Researcher: The target is bacterial 2-iminobutanoate/2-iminopropanoate deaminase: MTIERLAGDARGRSRAVAYEGRVYTVATAADTTLDIAGQTAQTLAVIDRNLTDCGSNRTRILSATVYLVDITRKSEMDSVWNDWIGPDNWPQRACVGAALHGDTVVEITIVAAR

The starting minibinder is: RRIVAYFFPASATDEEVLAEARATLERKGVDPDEYAEEALQRFRDERAKNGDRPVVFAQVARP

Predicted structure:
Amino acid sequence: MTIERLAGDARGRSRAVAYEGRVYTVATAADTTLDIAGQTAQTLAVIDRNLTDCGSNRTRILSATVYLVDITRKSEMDSVWNDWIGPDNWPQRACVGAALHGDTVVEITIVAAR
Amino acid sequence: RRIVAYFFPASATDEEVLAEARATLERKGVDPDEYAEEALQRFRDERAKNGDRPVVFAQVARP
Repeated sequence: MTIERLAGDARGRSRAVAYEGRVYTVATAADTTLDIAGQTAQTLAVIDRNLTDCGSNRTRILSATVYLVDITRKSEMDSVWNDWIGPDNWPQRACVGAALHGDTVVEITIVAAR
Repeated sequence: RRIVAYFFPASATDEEVLAEARATLERKGVDPDEYAEEALQRFRDERAKNGDRPVVFAQVARP
């Protein structure tokens, strides 16, 4: 019924949106001088914060889409993701190549249950 | 090579960081004696940049 919007710093978009028991959020790394492993770690930490602020957490993720500038380096992103997600509660996930803004090399969009 | 990622609260103590780094390195088949102190130094360096936010970083290690 009610759409809840968590404000971020960016014009024209929210850092998270909650509706009908689901949380929608997306993140990139603040420090784009890092390599793919570092940017992935920062991205996932932002996702943690956004989920927590909406009453969710990483164990409640339903779906994730990972965008990589260089799809040939997917295994480096996977190493970080697998450390983060742990052995349980795996979401469905797609990982695809895409151009991203500036020096961002990974972007992750998430749908989670509340 | 191995990529090892760390997700620590800003409040983690040096002792907690070393203990968790050693456990993580062992789980990934990496000699903790070679890499745990580097992970602690990375934690300290990253924490200085992060204020009260979680300290997150990745380390590359050889098995």

Modeller: Every structure and binding outcome here is a computed prediction, and none is a measurement.

Researcher: Is the S11D+R53E variant predicted to be a better binder than the start?

Modeller: Yes, predicted far better, and it becomes the incumbent. Neither of these binder loop positions has a steady partner beforehand. Glu53 now forms a salt bridge with target Arg49, a pairing that a second positive charge cannot offer, while Asp11 still makes no steady contact. The bridge is a plausible reason, but the substitutions come together, so neither can take sole credit.

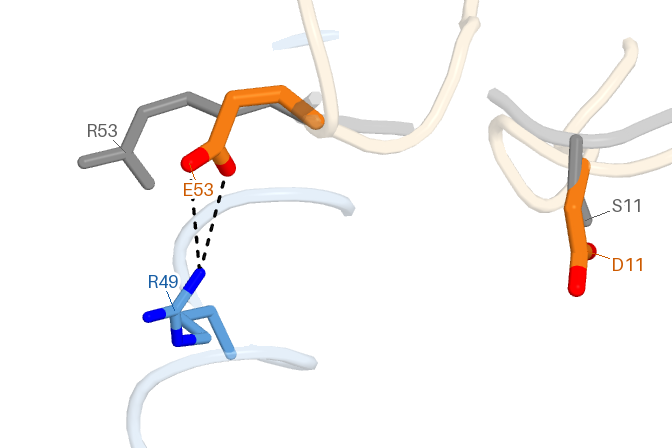
R53E and S11D with target Arg49, showing old side chains in gray, new ones in orange and target residues in blue. The close-ups each come from a single predicted structure, whose polar contacts are dashed; some don't hold up in repeat predictions, and the text doesn't count them.

Researcher: In which direction does I3S+E53W shift affinity?

Modeller: Downward; predicted affinity drops sharply, and the binder has no reliable placement. In the incumbent, Ile3 on the first strand rests against target Ala37, Glu76 and Ser79. Serine is probably too small and polar to cover that patch, and tryptophan cannot keep the salt bridge to target Arg49. Either loss could be responsible.

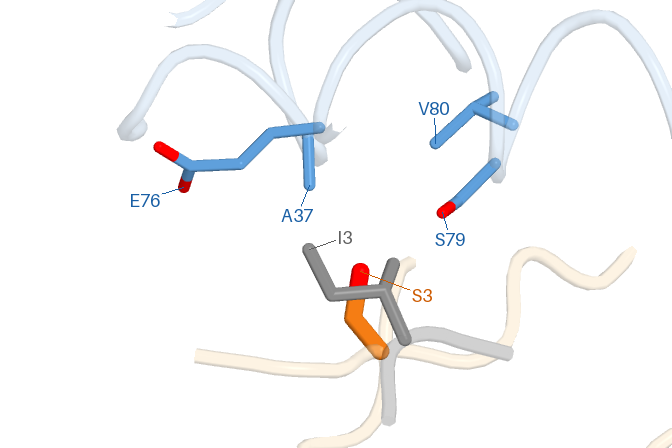
I3S laid onto the earlier design's pose, with target Ala37, Glu76, Ser79 and Val80.

Researcher: Does F7Y+K28Y gain or lose affinity against the incumbent?

Modeller: It is predicted to lose a great deal, with no dependable complex. Binder Phe7, on the first strand, nestles against target Ala41, Leu44 and Trp84, a nonpolar patch that may resist tyrosine's hydroxyl. Lys28, on the binder's first helix, hydrogen-bonds to the backbone of target Ser79 and lies against Asp83, forming a salt bridge. Tyrosine there gives up the charge, so both substitutions are suspects.

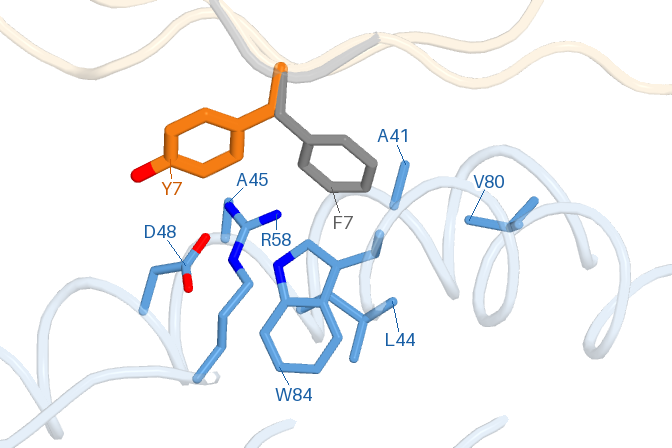
F7Y laid onto the earlier design's pose, with target Ala41, Leu44 and Trp84 among the residues drawn.

Researcher: Does V56H do anything to binding at all?

Modeller: Yes, it greatly weakens predicted binding. Val56, on the binder's second strand, sits against Gln42 and Ala45 of the target, whereas the histidine variant cannot be placed with confidence. A larger, more polar ring probably fits poorly where a compact hydrophobic group meets the target.

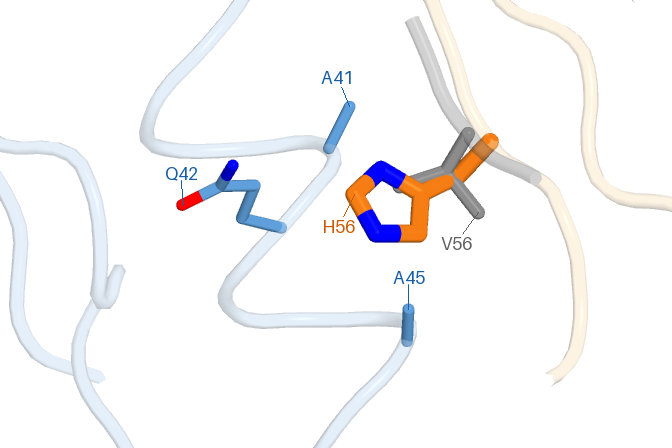
V56H with target Ala41, Gln42 and Ala45.

Researcher: After A58V, does the binder hold the target more or less tightly?

Modeller: More tightly, by prediction, so Val58 joins the incumbent. This second-strand position touches target Ala37 both before and after, and valine's extra methyl groups may fill the space better. Nearby contacts also shift: binder Val56 trades target Gln42 for Ala41, and binder Ala5 stops packing against target Asp83 but keeps its backbone hydrogen bond.

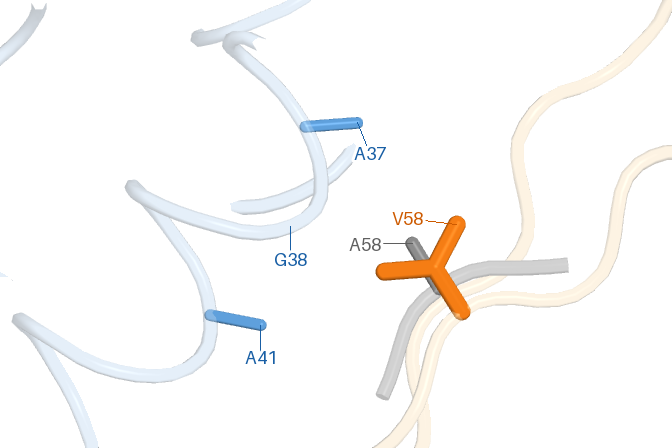
A58V with target Ala37, Gly38 and Ala41.

Researcher: Is T24K+E53R predicted to be the better binder?

Modeller: No, predicted comparable, so the incumbent stays. The binder docks differently. Its first-helix Thr24 only grazes target Asp83, while Lys24 makes a salt bridge there. Binder Arg53 loses the bridge to target Arg49, but lies against Arg49 and Thr52 and pairs with the target's own Asp53, at the price of approaching the like charge of target Arg15. The gains and losses may cancel.

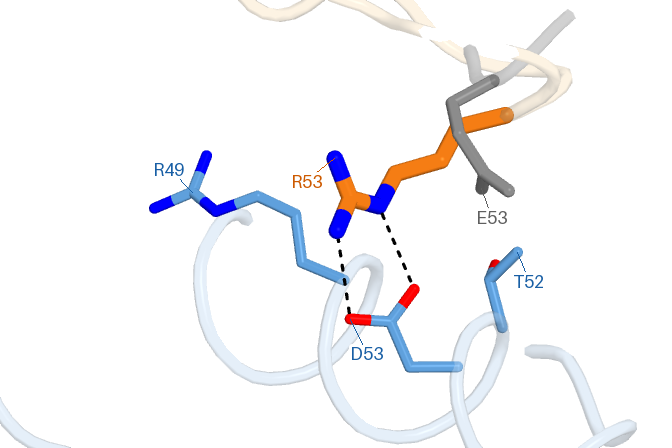
E53R with the old binder laid onto the new pose, beside target Arg49, Thr52 and Asp53.

Researcher: Which way does T24K alone move affinity?

Modeller: Downward; predicted affinity falls steeply. Replacing threonine's glancing contact with a positive charge near target Asp83 looks attractive, yet no trustworthy arrangement emerges. The contacts don't explain this, and the effect of Lys24 seems to depend on the rest of the binder.

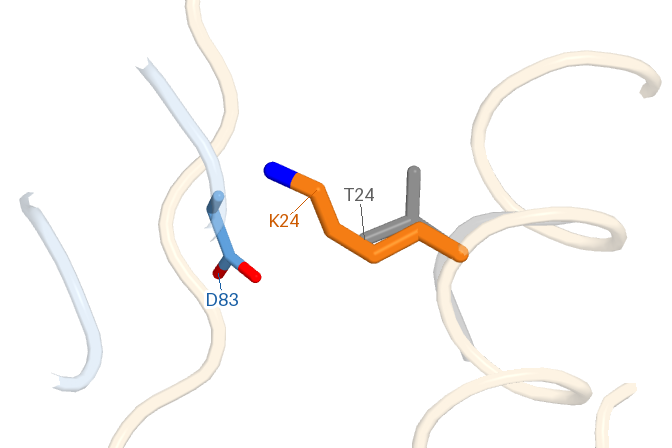
T24K laid onto the earlier design's pose, with target Asp83.

Researcher: Does R2K gain or lose affinity?

Modeller: Neither; predicted affinity is about the same, and Arg2 stays. This position on the binder's first strand has no lasting target contact with either side chain, and the positive charge is conserved, which probably explains the tolerance.

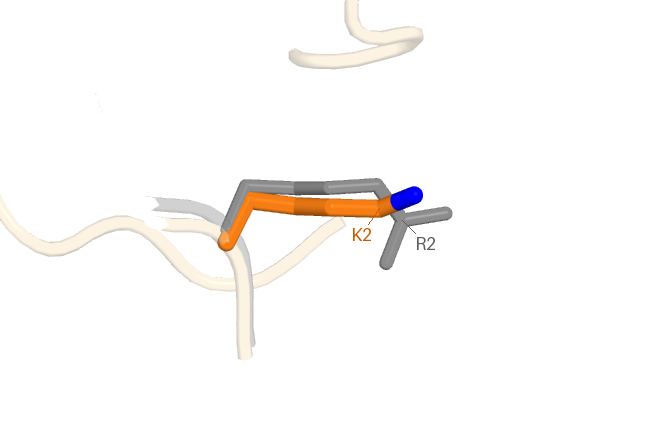
R2K, with no target residue near enough to be drawn.

Researcher: Does E53R by itself do anything to binding?

Modeller: Yes, it weakens predicted binding. The salt bridge from binder Glu53 to target Arg49 disappears, and Arg53 finds no steady partner in its place. As the only substitution, it supports the inference that the glutamate contributes to the incumbent's hold.

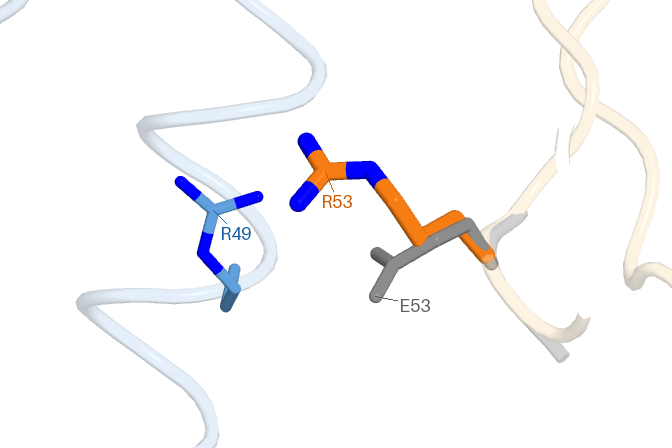
E53R with target Arg49.

Researcher: After A5L+E53V, is binding tighter or looser?

Modeller: Much looser in the prediction, with no settled placement. Binder Ala5, on the first strand, touches target Val80 and makes a backbone hydrogen bond to Asp83. Such a close approach may leave no room for leucine. Valine also removes the bridge to target Arg49, so leucine's share is unknown.

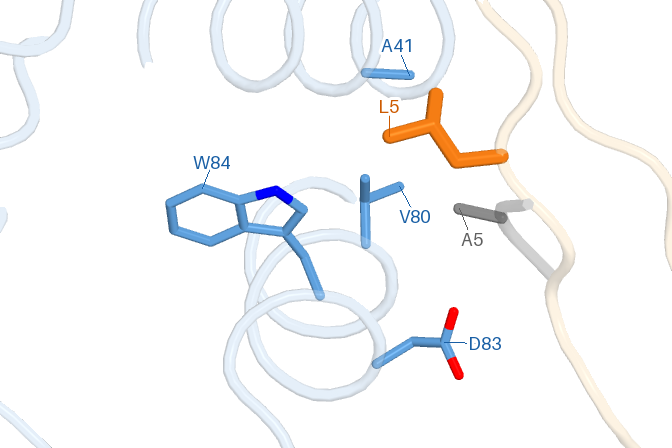
A5L with target Ala41, Val80, Asp83 and Trp84.

Researcher: Is F7W+E53D predicted to bind better than the incumbent?

Modeller: No, predicted far worse, and its docking is uncertain. Tryptophan may be too bulky for the space binder Phe7 fills among target Ala41, Leu44 and Trp84. Aspartate keeps the negative charge but is shorter than glutamate, and may not reach target Arg49. This variant cannot separate the two.

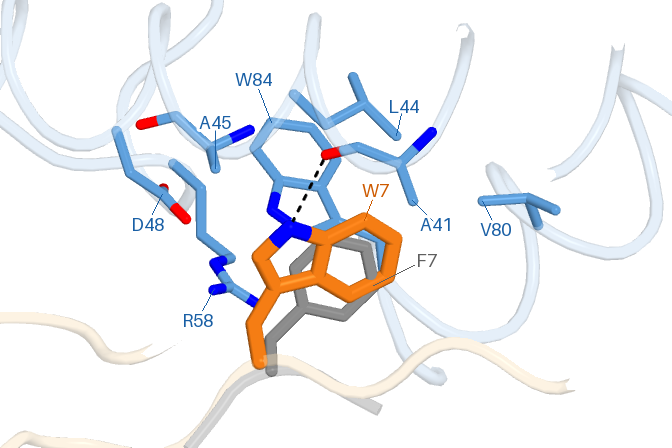
F7W with surrounding target residues, including Ala41, Leu44 and Trp84.

Researcher: In which direction does T24I+K28N shift affinity?

Modeller: Downward, by a large predicted margin, with no reliable pose. Asparagine is neutral and short, so it cannot reproduce binder Lys28's salt bridge to target Asp83 and may miss the Ser79 backbone. Isoleucine also puts a purely nonpolar group where threonine brushes that aspartate. Losing lysine is the readier explanation, though it isn't isolated.

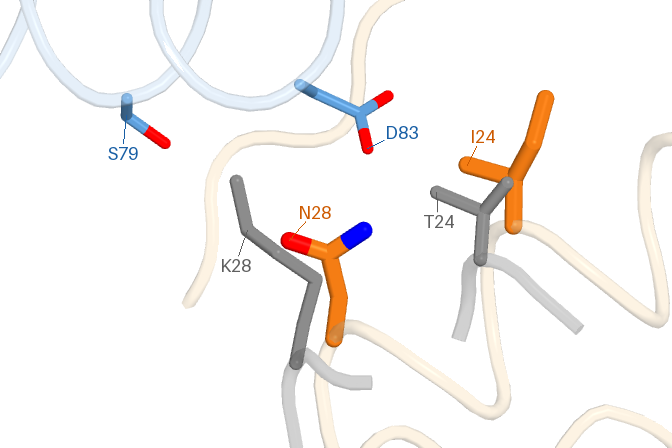
K28N and T24I with target Ser79 and Asp83.

Researcher: Does D11S gain or lose affinity?

Modeller: It is predicted to lose heavily, and the binder can no longer be placed with confidence. Its loop residue Asp11 has no steady target contact, so the contacts offer no explanation. An effect on loop shape or overall charge is possible, but that is conjecture.

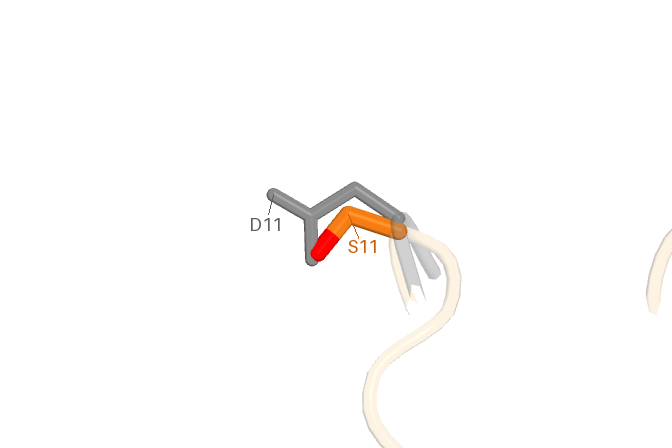
D11S laid onto the earlier design's pose, with no target residue near enough to be drawn.

Researcher: Does E53S+A61F affect binding at all?

Modeller: Yes, predicted binding is far weaker, with no convincing complex. Serine removes the charge that pairs with target Arg49. Binder Ala61, on the second strand, has no steady target partner, so any harm from the bulky phenylalanine might come through the binder's own fold.

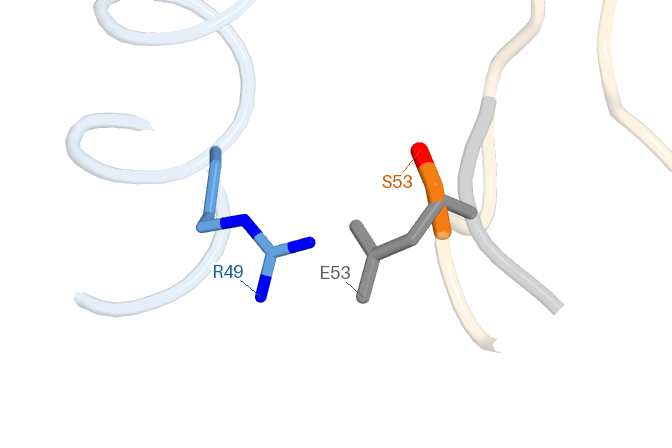
E53S laid onto the earlier design's pose, with target Arg49.

Researcher: After F7Y+V56I, does the binder hold on more or less tightly?

Modeller: Far less tightly, as modelled, and its position is unresolved. Both substitutions enlarge side chains in nonpolar contacts: binder Phe7 against target Ala41, Leu44 and Trp84, and binder Val56 against target Ala41 and Ala45. The fit may be too snug for an added hydroxyl, an added carbon, or both.

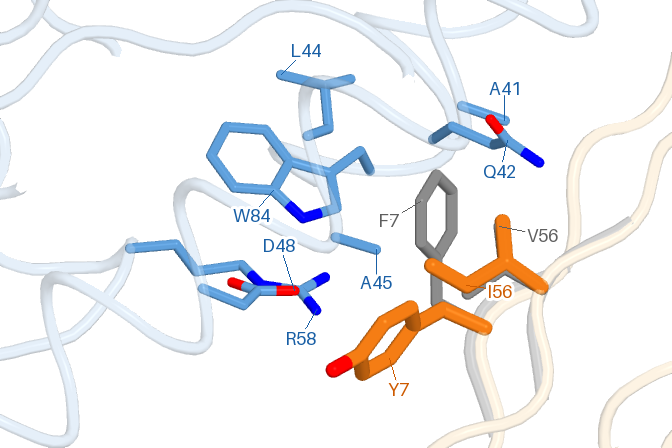
F7Y and V56I laid onto the earlier design's pose, with target residues including Ala41, Leu44, Ala45 and Trp84.

Researcher: Is V4A+E53D predicted to be the better binder?

Modeller: No, predicted far worse, without a dependable placement. Binder Val4 only skims target Asp83, but valine favors strands, so alanine may loosen the first strand. Aspartate again shortens the side chain that reaches target Arg49. Both Asp53 variants fare badly, though each carries another substitution.

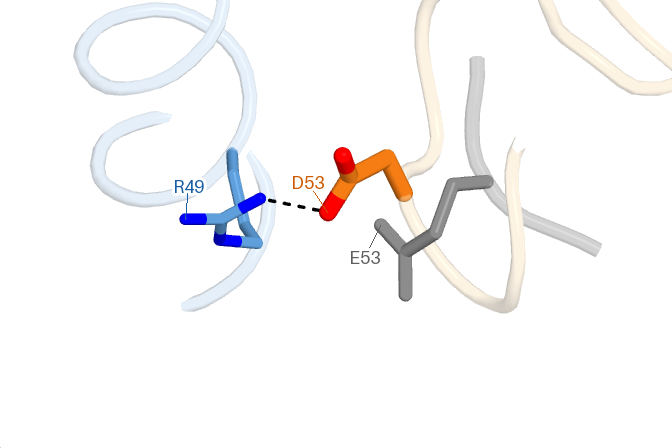
E53D with target Arg49.

Researcher: Which way does E53S alone move affinity?

Modeller: Downward; predicted affinity drops a long way. The binder adopts a different pose, in which Ser53 merely brushes target Thr52 and the bridge to target Arg49 is gone. A short, neutral side chain apparently cannot anchor this loop, which could also account for E53S+A61F without any harm from phenylalanine.

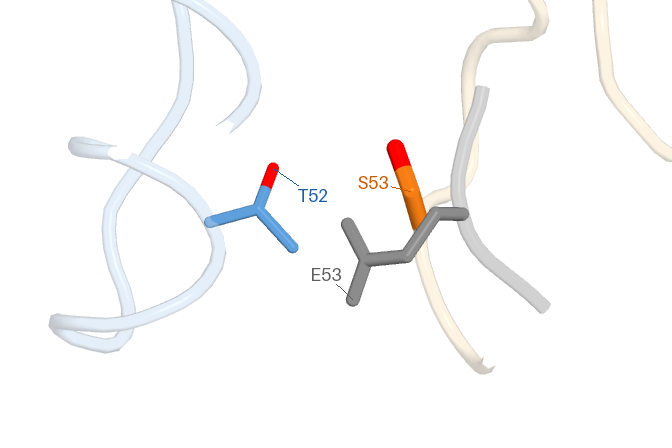
E53S with the old binder laid onto the new pose, beside target Thr52.

Researcher: Does D11S+T24K gain or lose affinity against the incumbent?

Modeller: It gains predicted affinity and becomes the incumbent, although each substitution alone is far worse. Binder Lys24 rests against target Asp83 more fully than threonine does, without a salt bridge, and position 11 still has no steady contact. Binder Lys28 stops packing against Asp83 but keeps its bridge, while Glu53 loses its bridge to target Arg49. These contacts don't explain the gain, and the single substitutions are clearly a poor guide to the pair.

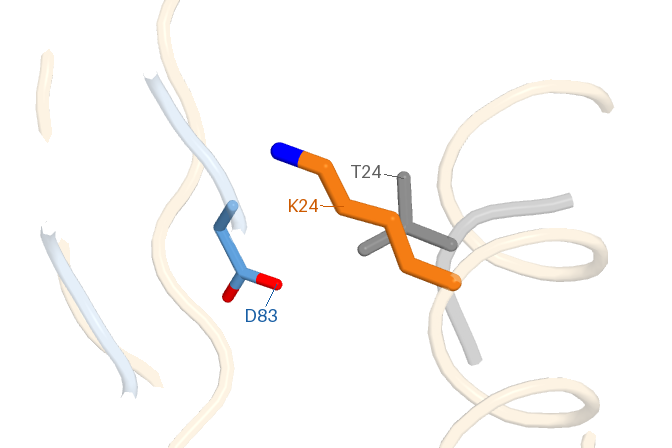
T24K with target Asp83.

Researcher: Which design ranks best overall?

Modeller: That one, which differs from the start by T24K+R53E+A58V. It is predicted to bind far better than the start, with a confidently modelled interface. Its sequence is: RRIVAYFFPASATDEEVLAEARAKLERKGVDPDEYAEEALQRFRDERAKNGDEPVVFVQVARP

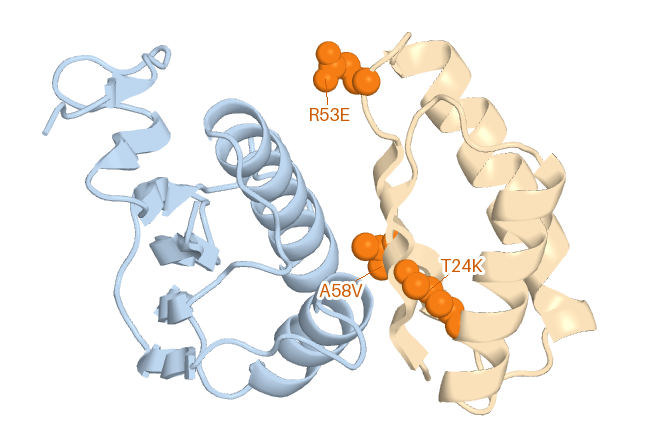
The whole final complex, with the target pale blue, the binder pale orange and side chains that differ from the start as orange spheres.

Researcher: What does this target want from a binder?

Modeller: The predictions favor closely fitted nonpolar side chains on the binder's strands, facing the target's helices. Binder Ile3 covers target Ala37, Glu76 and Ser79. Small Ala5 meets target Val80 and hydrogen-bonds through backbone to Asp83, and Phe7 fills the target patch of Ala41, Leu44 and Trp84. Binder Val56 and Val58 meet target Ala41 and Ala37 respectively, with valine preferred over alanine at 58.

Around that core they favor complementary charges: binder Arg1 with target Glu76, and binder Lys28 with target Asp83 and the Ser79 backbone. At binder position 53, glutamate beats arginine and serine in single substitutions, although its bridge to target Arg49 is absent from the best design.

They disfavor histidine at binder position 56. Variants that shrink Ile3 or Val4, enlarge Ala5 or Phe7, or replace Lys28 also do poorly, though that evidence comes only from paired substitutions. Lys24 and Ser11 are favored together and disfavored singly, so they should be judged as a pair.